# A nanobody against Bacillus subtilis sporulation initiation phosphotransferase B

The starting design is a 124-residue nanobody that lies across helices and strands of its target, sporulation initiation phosphotransferase B from Bacillus subtilis.

Target sequence: MKDVSKNQEENISDTALTNELIHLLGHSRHDWMNKLQLIKGNLSLQKYDRVFEMIEEMVIDAKHESKLSNLKTPHLAFDFLTFNWKTHYMTLEYEVLGEIKDLSAYDQKLAKLMRKLFHLFDQAVSRESENHLTVSLQTDHPDRQLILYLDFHGAFADPSAFDDIRQNGYEDVDIMRFEITSHECLIEIGLD

Starting design: QVQLVESGGGLVQAGGSLRLSCAASRYLTRRYTAAWFRRAPGKEREFVAAINLRTGRTYYADSVKGRFTISRDHAKNTVSLQMNSLRPEDTAVYYCAIARSDSDYDDPDEYSYWGQGTRVTVSA

Predicted structure:
């Protein structure tokens, strides 16, 4: 009886995981199909320099995705890789500056921090504007194990969502810069 | 928001070289485009070179192509312009400028942040 229930739970879990992976592959297919349609459109307009730029952007984005996936931070990586496929009020872009590095000791801390920041941005931004967040992870700073740069552009409807973190910080991370205006937010965070 | 400081200008003889540097007051993420513009006496600002920080792609005015090289050092958070084979007509005040995104890279009106400029004088 117990062995039958365990096999049934394992089979259901395997099917649920497989269906989720198929769903994620669908999102990925939609993304590169959209890129191909834009390339085709620019080729039809004979905008060849733009086409080369778009292809180079795709290659560079893929390199950063690979770097992110190799930091040994699976929770952080999954959150970033799937961000634009979820309901958010901004688009995420990221880059990894420097060499691939073992950041496994920081994975839970980084994932928790970034989930908090993403939530605050979703609370604060205007849902009527195009909002963009760029997150840079710098692994090659001479004095820090990791620096995060967050660079937001768009519009805020309720920037007071950031009041608590600006005043009180967040756990033991070092918030080195936090600047916010009606259309921009710049955050620099150091971790050791 | 962003303050830009140019350095490296000066007097140089024709055929010489000079390296300009632009330091930014905060980190420039890949979403920006950085450029150099110049203004000769009695002329309007003209585009010199740009670099898309997302891709590293560079653009040059025809008058400087093959002689000037724009580059980025992300660790120092600087953008540089290496100027080789200088000519008297390269004499100008050189300005560093930053645009937020994929704007028209050779249009000065698309740039939101400007330095105060550094003077380059090329003698015959």
């Amino acid at each position: 009886m117990k062995d039958v229930s365990k096999n049934q739970e394992e089979n259901i879990s395997d099917t649920a995981l497989t269906n989720e992976l198929i769903h994620l592959l669908g999102h990925s297919r939609h993304d590169w199909m959209n890129k191909l349609q834009l390339i085709k459109g620019n080729l039809s307009l004979q905008k060849y320099d733009r086409v080369f730029e778009m292809i180079e952007e795709m290659v560079i984005d893929a390199k950063h995705e690979s770097k992110l996936s190799n930091l040994k931070t699976p929770h952080l990586a999954f959150d970033f890789l799937t961000f634009n496929w979820k309901t958010h009020y901004m688009t995420l872009e990221y880059e990894v500056l420097g060499e691939i590095k073992d950041l496994s000791a920081y994975d839970q801390k980084l994932a928790k921090l970034m989930r908090k920041l993403f939530h605050l941005f979703d609370q604060a931004v205007s849902r009527e504007s195009e909002n963009h967040l760029t997150v840079s992870l710098q692994t090659d700073h001479p004095d820090r194990q990791l620096i995060l740069y967050l660079d937001f552009h768009g519009a805020f409807a309720d920037p007071s969502a950031f009041d608590d973190i600006r005043q009180n910080g967040y756990e033991d991370v070092d918030i080195m810069r936090f600047e916010i205006t009606s259309h921009e937010c710049l955050i620099e965070i150091g971790l050791d | 928001q962003v303050q830009l400081v140019e350095s490296g200008g000066g007097l140089v003889q024709a055929g010489g070289s000079l390296r300009l540097s632009c330091a930014a007051s905060r980190y420039l993420t890949r979403r920006y485009t950085a450029a150099w513009f110049r203004r000769a006496p009695g002329k309007e600002r003209e585009f010199v070179a740009a670099i898309n920080l997302r891709t590293g792609r560079t653009y040059y005015a025809d008058s400087v192509k093959g002689r000037f090289t724009i580059s980025r050092d992300h660790a120092k958070n600087t953008v540089s312009l290496q100027m080789n084979s200088l000519r008297p007509e390269d004499t100008a005040v050189y300005y560093c400028a930053i645009a937020r995104s994929d704007s028209d890279y050779d249009d000065p009106d698309e740039y939101s942040y400007w330095g105060q400029g550094t003077r380059v004088t090329v003698s015959a």

Nothing here has been assayed: every structure and every effect on binding is a model's prediction. Numbering runs sequentially along each chain, without an antibody scheme.

The site is rich in carboxylates. The binder's CDR1 covers the strands, with Y27 against target L97 and Y149, T29 and Y32 hydrogen-bonded to target D151, and R30 paired with target D61 and E93. CDR2 faces the helical part, where R54 forms salt bridges to target D61 and the strand residue E93, T55 touches target E57, and R57 pairs with target E56. From CDR3, R100 and Y113 engage target E184.

Each candidate is made from the reference, the best design so far, and compared with it.

Candidate 1. Y to R at position 27 and R to Y at position 31 on the binder: predicted binding is about level with the reference. R27 keeps the tyrosine's contacts with target L97 and Y149, while position 31 moves from target D151 and H153 to E93 and T134. Binder T29 lets go of target D151, but binder R30 gains a salt bridge to target E95. Gains and losses may cancel, and neither substitution is kept.

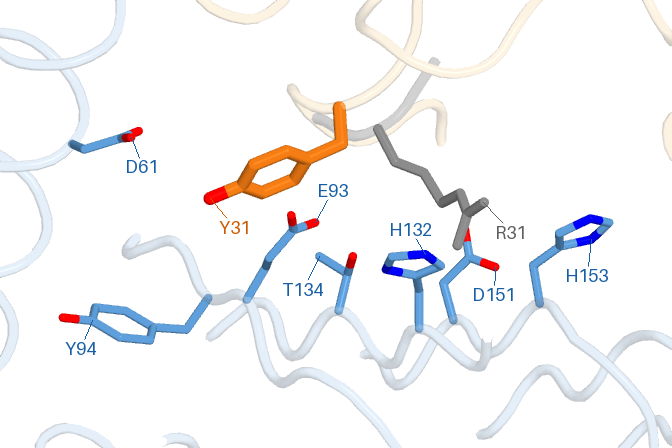
R to Y at position 31, with the old side chain gray, the new one orange, and target residues including E93, T134, D151 and H153 blue. Throughout, dashed lines are the polar contacts of just the one model drawn; the text counts only contacts that most of the models share.

Candidate 2. If the binder undergoes T to L at position 55, its complex with the target is predicted to form about as readily. Leucine reaches beyond target E57 to E56 and I60, but the salt bridges from binder R54 to target D61 and from binder R100 to target E184 disappear, perhaps offsetting the wider contact. T55 stays.

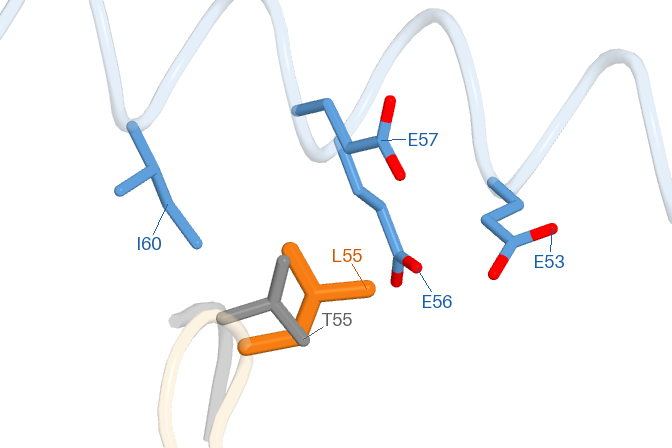
T to L at position 55, with target E56, E57 and I60.

Candidate 3. Should the binder carry R to E at position 26, its affinity is expected to hold roughly steady. Glutamate retains the contact with target L186 and adds target R177, though it lies near the like charge of target E179. A positive charge here seems dispensable, and the reference is unchanged.

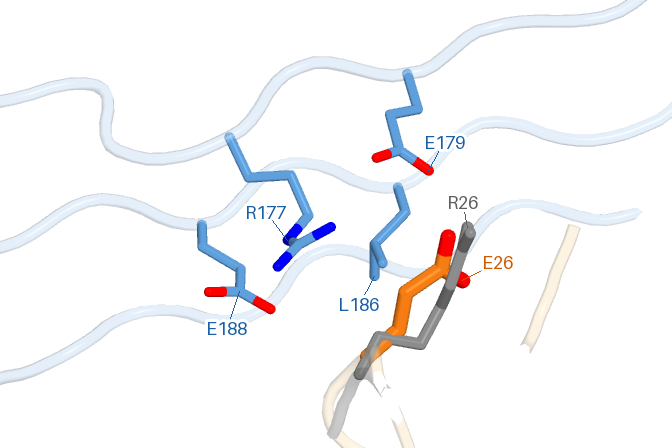
R to E at position 26, with target R177, E179 and L186.

Candidate 4. R to W at position 54 on the binder: predicted binding falls below the reference. Arginine pairs with target D61 and E93, which a neutral indole cannot do. The candidate has no reliable modelled placement, so the cause remains uncertain, and it is set aside.

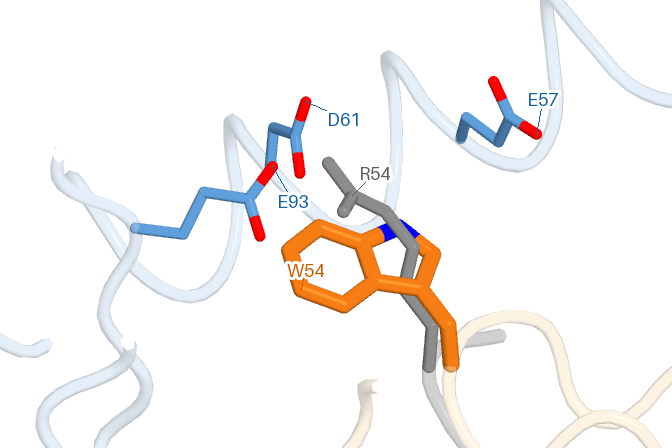
R to W at position 54, with target E57, D61 and E93.

Candidate 5. If the binder takes R to Y at position 54, the complex is predicted to form more readily. In place of salt bridges to target D61 and E93, tyrosine rests against target I60, D61 and H64 and hydrogen-bonds to the side chain and backbone of D61. Binder R100 also gains a salt bridge to target D151. A ring tipped with a hydroxyl appears to suit this partly nonpolar, partly acidic patch. This candidate becomes the reference.

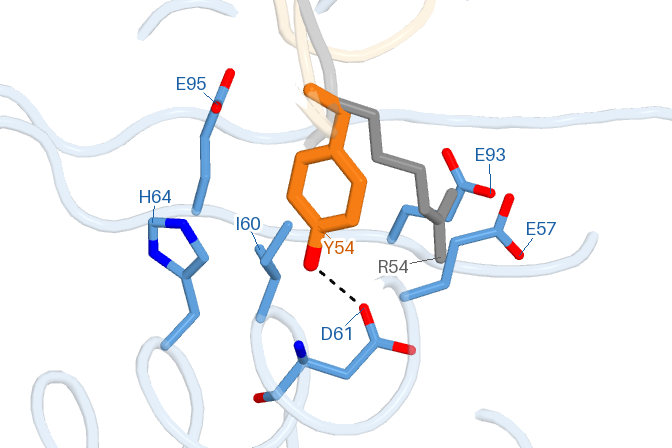
R to Y at position 54, with target I60, D61, H64 and E93.

Candidate 6. Should the binder carry T to S at position 29, its computed affinity stays about the same. Serine preserves the contact with target T134 and the hydrogen bond to target D151, suggesting that threonine's methyl group matters little in this background. T29 is retained.

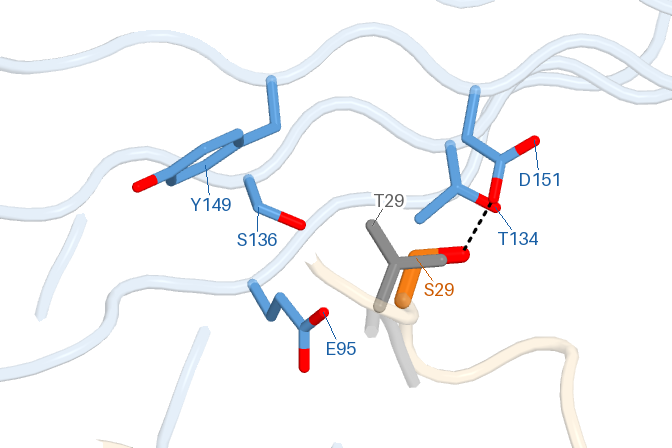
T to S at position 29, with target T134 and D151.

Candidate 7. Y to L at position 54 on the binder: predicted binding drops far below the reference. No dependable pose emerges. Leucine lacks both the ring that lies along target I60 and H64 and the hydroxyl that can bond to target D61, and it brings no compensating charge, which may explain the loss. Y54 stays.

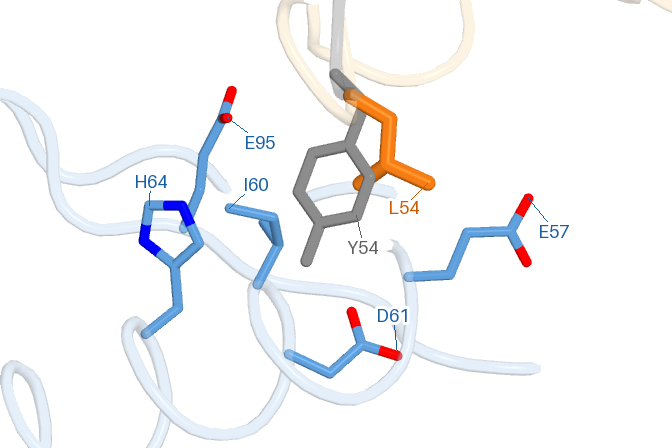
Y to L at position 54, with target I60, D61 and H64.

Candidate 8. If the binder undergoes Y to R at position 54 and T to N at position 55, the complex is expected to form more readily. R54 trades the tyrosine's contacts for salt bridges to target E57 and E93, and position 55 shifts from target I60 to E57. Both substitutions are carried forward. This new reference differs from the start only by N55, so asparagine is favored over threonine when it neighbors R54.

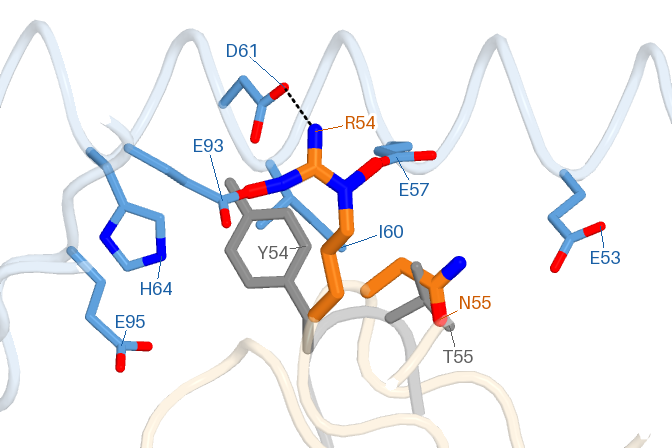
Y to R at position 54 and T to N at position 55, with target E57, I60, D61 and E93.

Candidate 9. Should the binder now carry T to S at position 29, its affinity is predicted to fall. Serine still bonds to target D151 and also touches target T134, but farther away binder R54 and R57 lose salt bridges to target E57 and E56, respectively. The same substitution is neutral in candidate 6, so its effect appears to depend on CDR2. It is not kept.

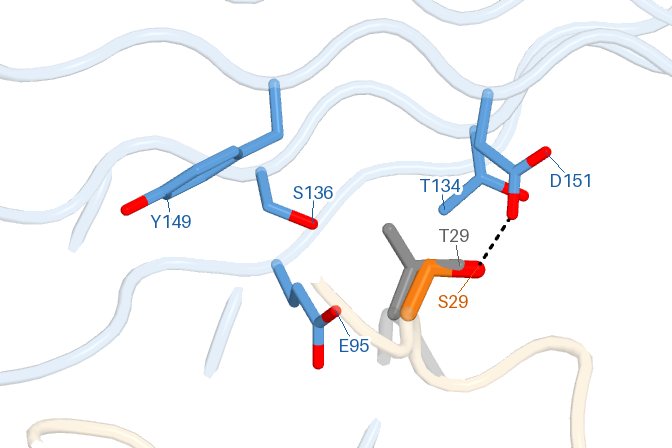
T to S at position 29, with target E95, T134 and D151.

Candidate 10. T to N at position 29 on the binder: predicted binding rises above the reference. Asparagine keeps the hydrogen bond to target D151 while its packing moves from that residue to target T134. Hydrogen bonds also appear from binder R31 to target H132 and from binder N55 to target E57, though binder R54 loses its salt bridge to that glutamate. The amide may reach the aspartate in a way that lets both loops settle better. This becomes the reference.

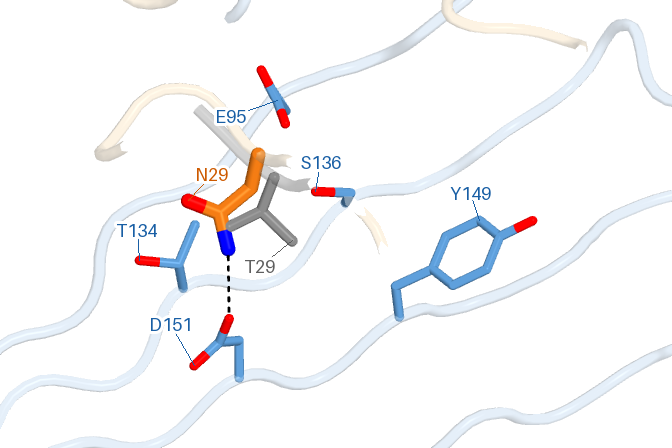
T to N at position 29, with target T134, S136 and D151.

Candidate 11. If the binder takes N to L at position 29, the complex is predicted to form far less readily. Leucine is close to asparagine in shape but cannot hydrogen-bond to target D151. That is a plausible cause, although there is no trustworthy pose to confirm it. N29 stays.

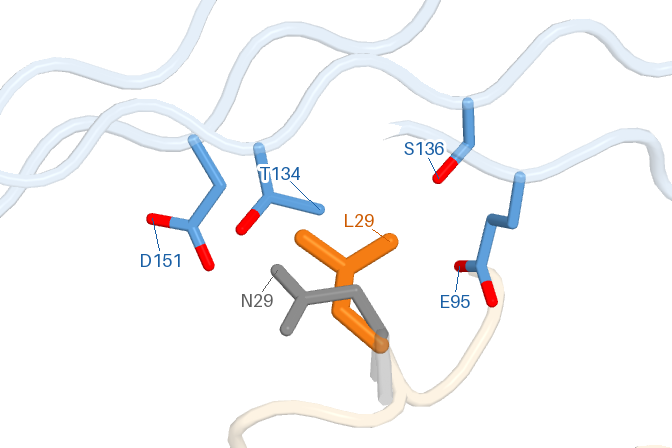
N to L at position 29, with target T134 and D151.

Candidate 12. Should the binder carry N to S at position 29 and N to T at position 55, its modelled affinity falls sharply. S29 still bonds to target D151, whereas T55 touches target E57 and I60 without asparagine's hydrogen bond. Binder R31 and R54 also lose their salt bridges to target E93. Both substitutions may contribute, and neither is kept.

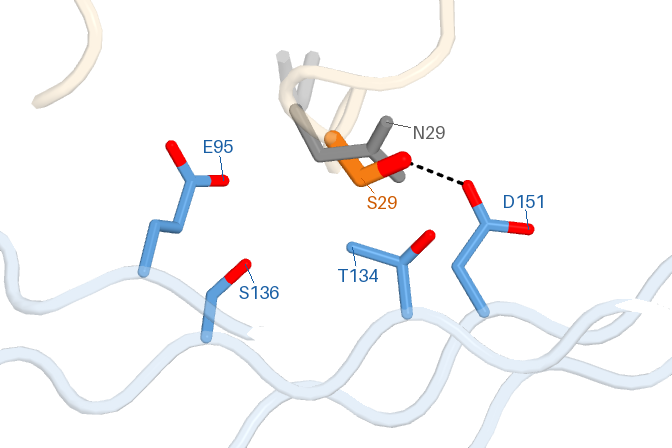
N to S at position 29, with target T134 and D151.

Candidate 13. N to S at position 29 and R to I at position 57 on the binder: predicted binding is weaker than the reference. Serine again holds target D151. Isoleucine lies against target F52, E53 and E56 but forfeits the salt bridge to E56. S29 alone is already unfavorable in this background (candidate 9), so isoleucine's share is unclear. The reference stands.

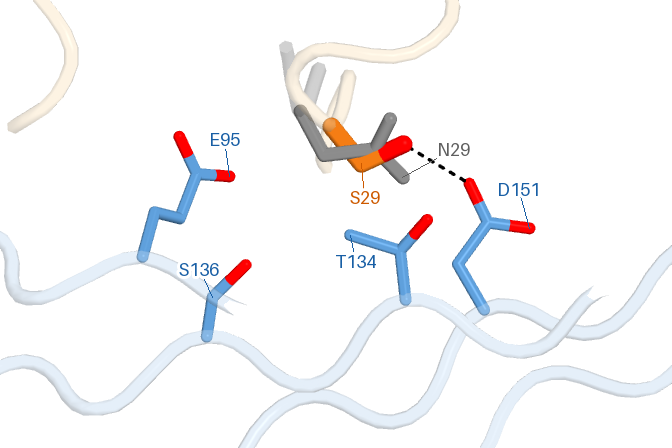
N to S at position 29, with target T134, S136 and D151.

Candidate 14. If the binder undergoes N to K at position 29, the complex is expected to form much less readily. Lysine could in principle pair with target D151, yet the candidate cannot be placed with confidence. Its long side chain may not fit where asparagine sits, between target T134 and D151. N29 is retained.

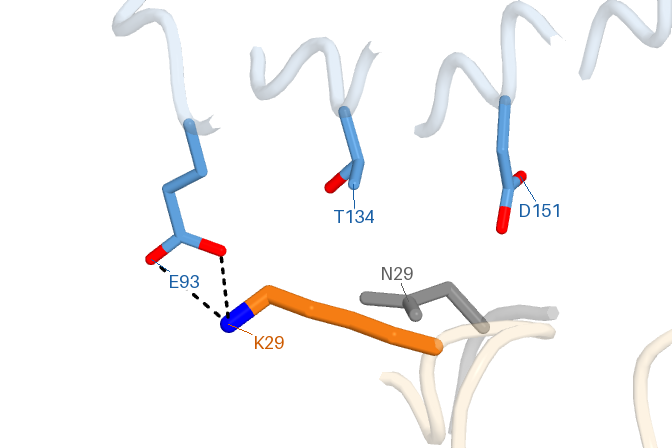
N to K at position 29, with the old binder laid onto the new pose beside target E93, T134 and D151.

Candidate 15. Should the binder carry G to D at position 56, its affinity is predicted to decline. Neither residue makes lasting contact with the target, and although binder R31 loses its salt bridge to target E93, the contacts offer no direct explanation. Added negative charge near an acidic surface, or the loss of glycine's backbone freedom, could be responsible. G56 stays.

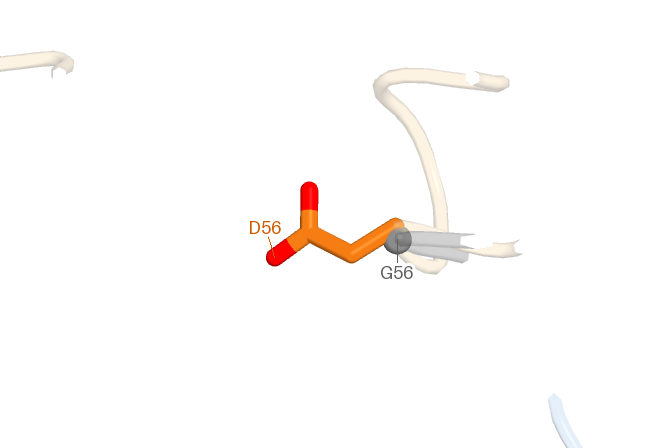
G to D at position 56, with no target residue near enough to be drawn.

Candidate 16. R to V at position 26 on the binder: predicted binding is essentially unchanged. Valine gives up the salt bridge to target E184 but stays against target L186. As in candidate 3, arginine's charge seems to add little here. The reference remains as it is.

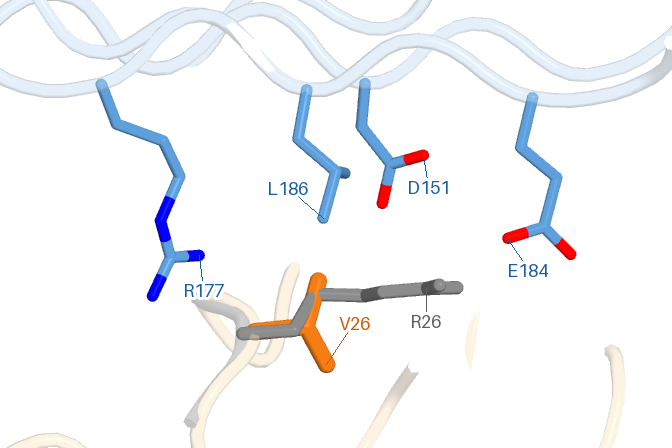
R to V at position 26, with target E184 and L186.

Candidate 17. If the binder takes R to H at position 54 and R to Y at position 100, the complex is predicted to form less readily. H54 still touches target E57 and Y100 still touches target H153, but the respective salt bridges to target E93 and E184 are gone. Lost charge pairing is a likely cause, though it cannot be assigned to either position alone. Both arginines stay.

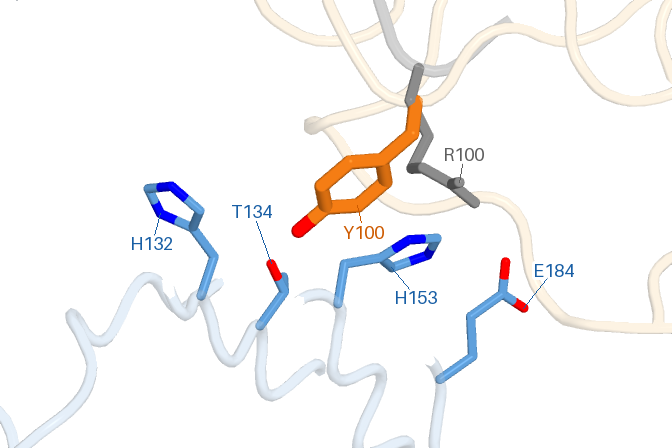
R to Y at position 100, with target H153 and E184.

Candidate 18. Should the binder carry R to N at position 57, its computed affinity falls. The shorter, neutral side chain replaces the salt bridge to target E56 with a hydrogen bond and no longer reaches target E53. This acidic stretch of helix appears to prefer a long, positive partner, and R57 is kept.

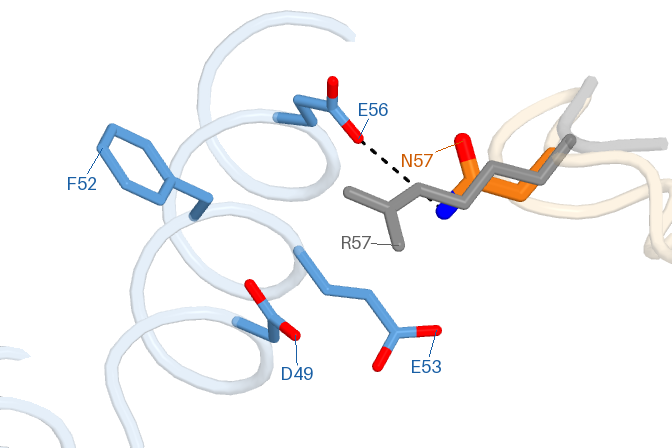
R to N at position 57, with target E53 and E56.

Candidate 19. R to H at position 26 on the binder: predicted binding is lower than the reference. Histidine meets target R177 and E188 as well as L186, and loses the salt bridge to target E184. Valine loses that bridge without penalty, so the cause may lie elsewhere: binder R100 also loses its pairing with target E184, and hydrogen bonds from binder R30 and H74 to target E95 and D140 vanish. R26 stays.

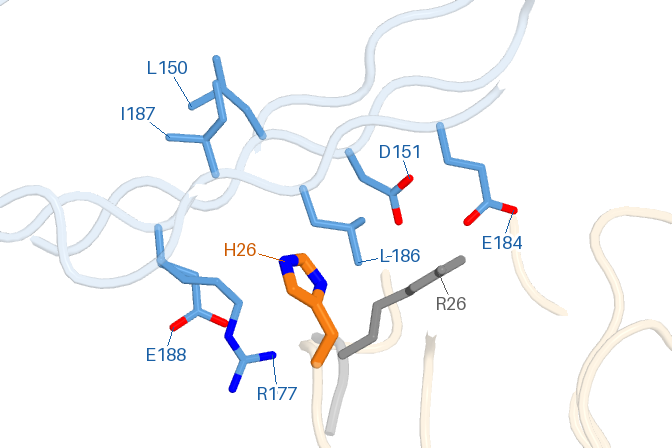
R to H at position 26, with target R177, E184, L186 and E188.

The best design overall is candidate 10, which differs from the start by T to N at position 29 and T to N at position 55. It is predicted to bind far better than the starting design, and its interface is modelled with confidence.

Final design: QVQLVESGGGLVQAGGSLRLSCAASRYLNRRYTAAWFRRAPGKEREFVAAINLRNGRTYYADSVKGRFTISRDHAKNTVSLQMNSLRPEDTAVYYCAIARSDSDYDDPDEYSYWGQGTRVTVSA

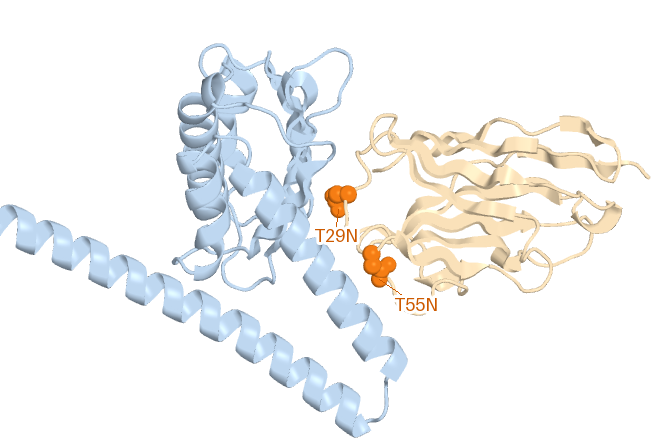
The whole final complex, with the target pale blue, the binder pale orange and the side chains that differ from the start as orange spheres.

The predictions favor a binder that meets this acidic surface with well-placed arginines and compact hydrogen-bond donors. Asparagine is the preferred residue at binder position 29, facing target D151, and at position 55, facing target E57. Arginine suits position 57, opposite target E56. Position 54 accepts either tyrosine against target I60, D61 and H64 or, in the best combination, arginine beside N55, reaching target E93.

The rest of the modelled interface relies on binder R30, R31 and R100 pairing with target D61, E93 and E184, on binder Y27 covering target L97 and Y149, and on hydrogen bonds from binder Y32, H74 and Y113, though none of these is varied alone. Binder position 26, over target L186, tolerates valine or glutamate but fares worse with histidine.

The predictions argue most strongly against leucine or lysine at position 29 and leucine at 54. They also disfavor tryptophan at 54, aspartate at 56, asparagine at 57, serine at 29 once R54 and N55 are in place, and histidine at 54 combined with tyrosine at 100.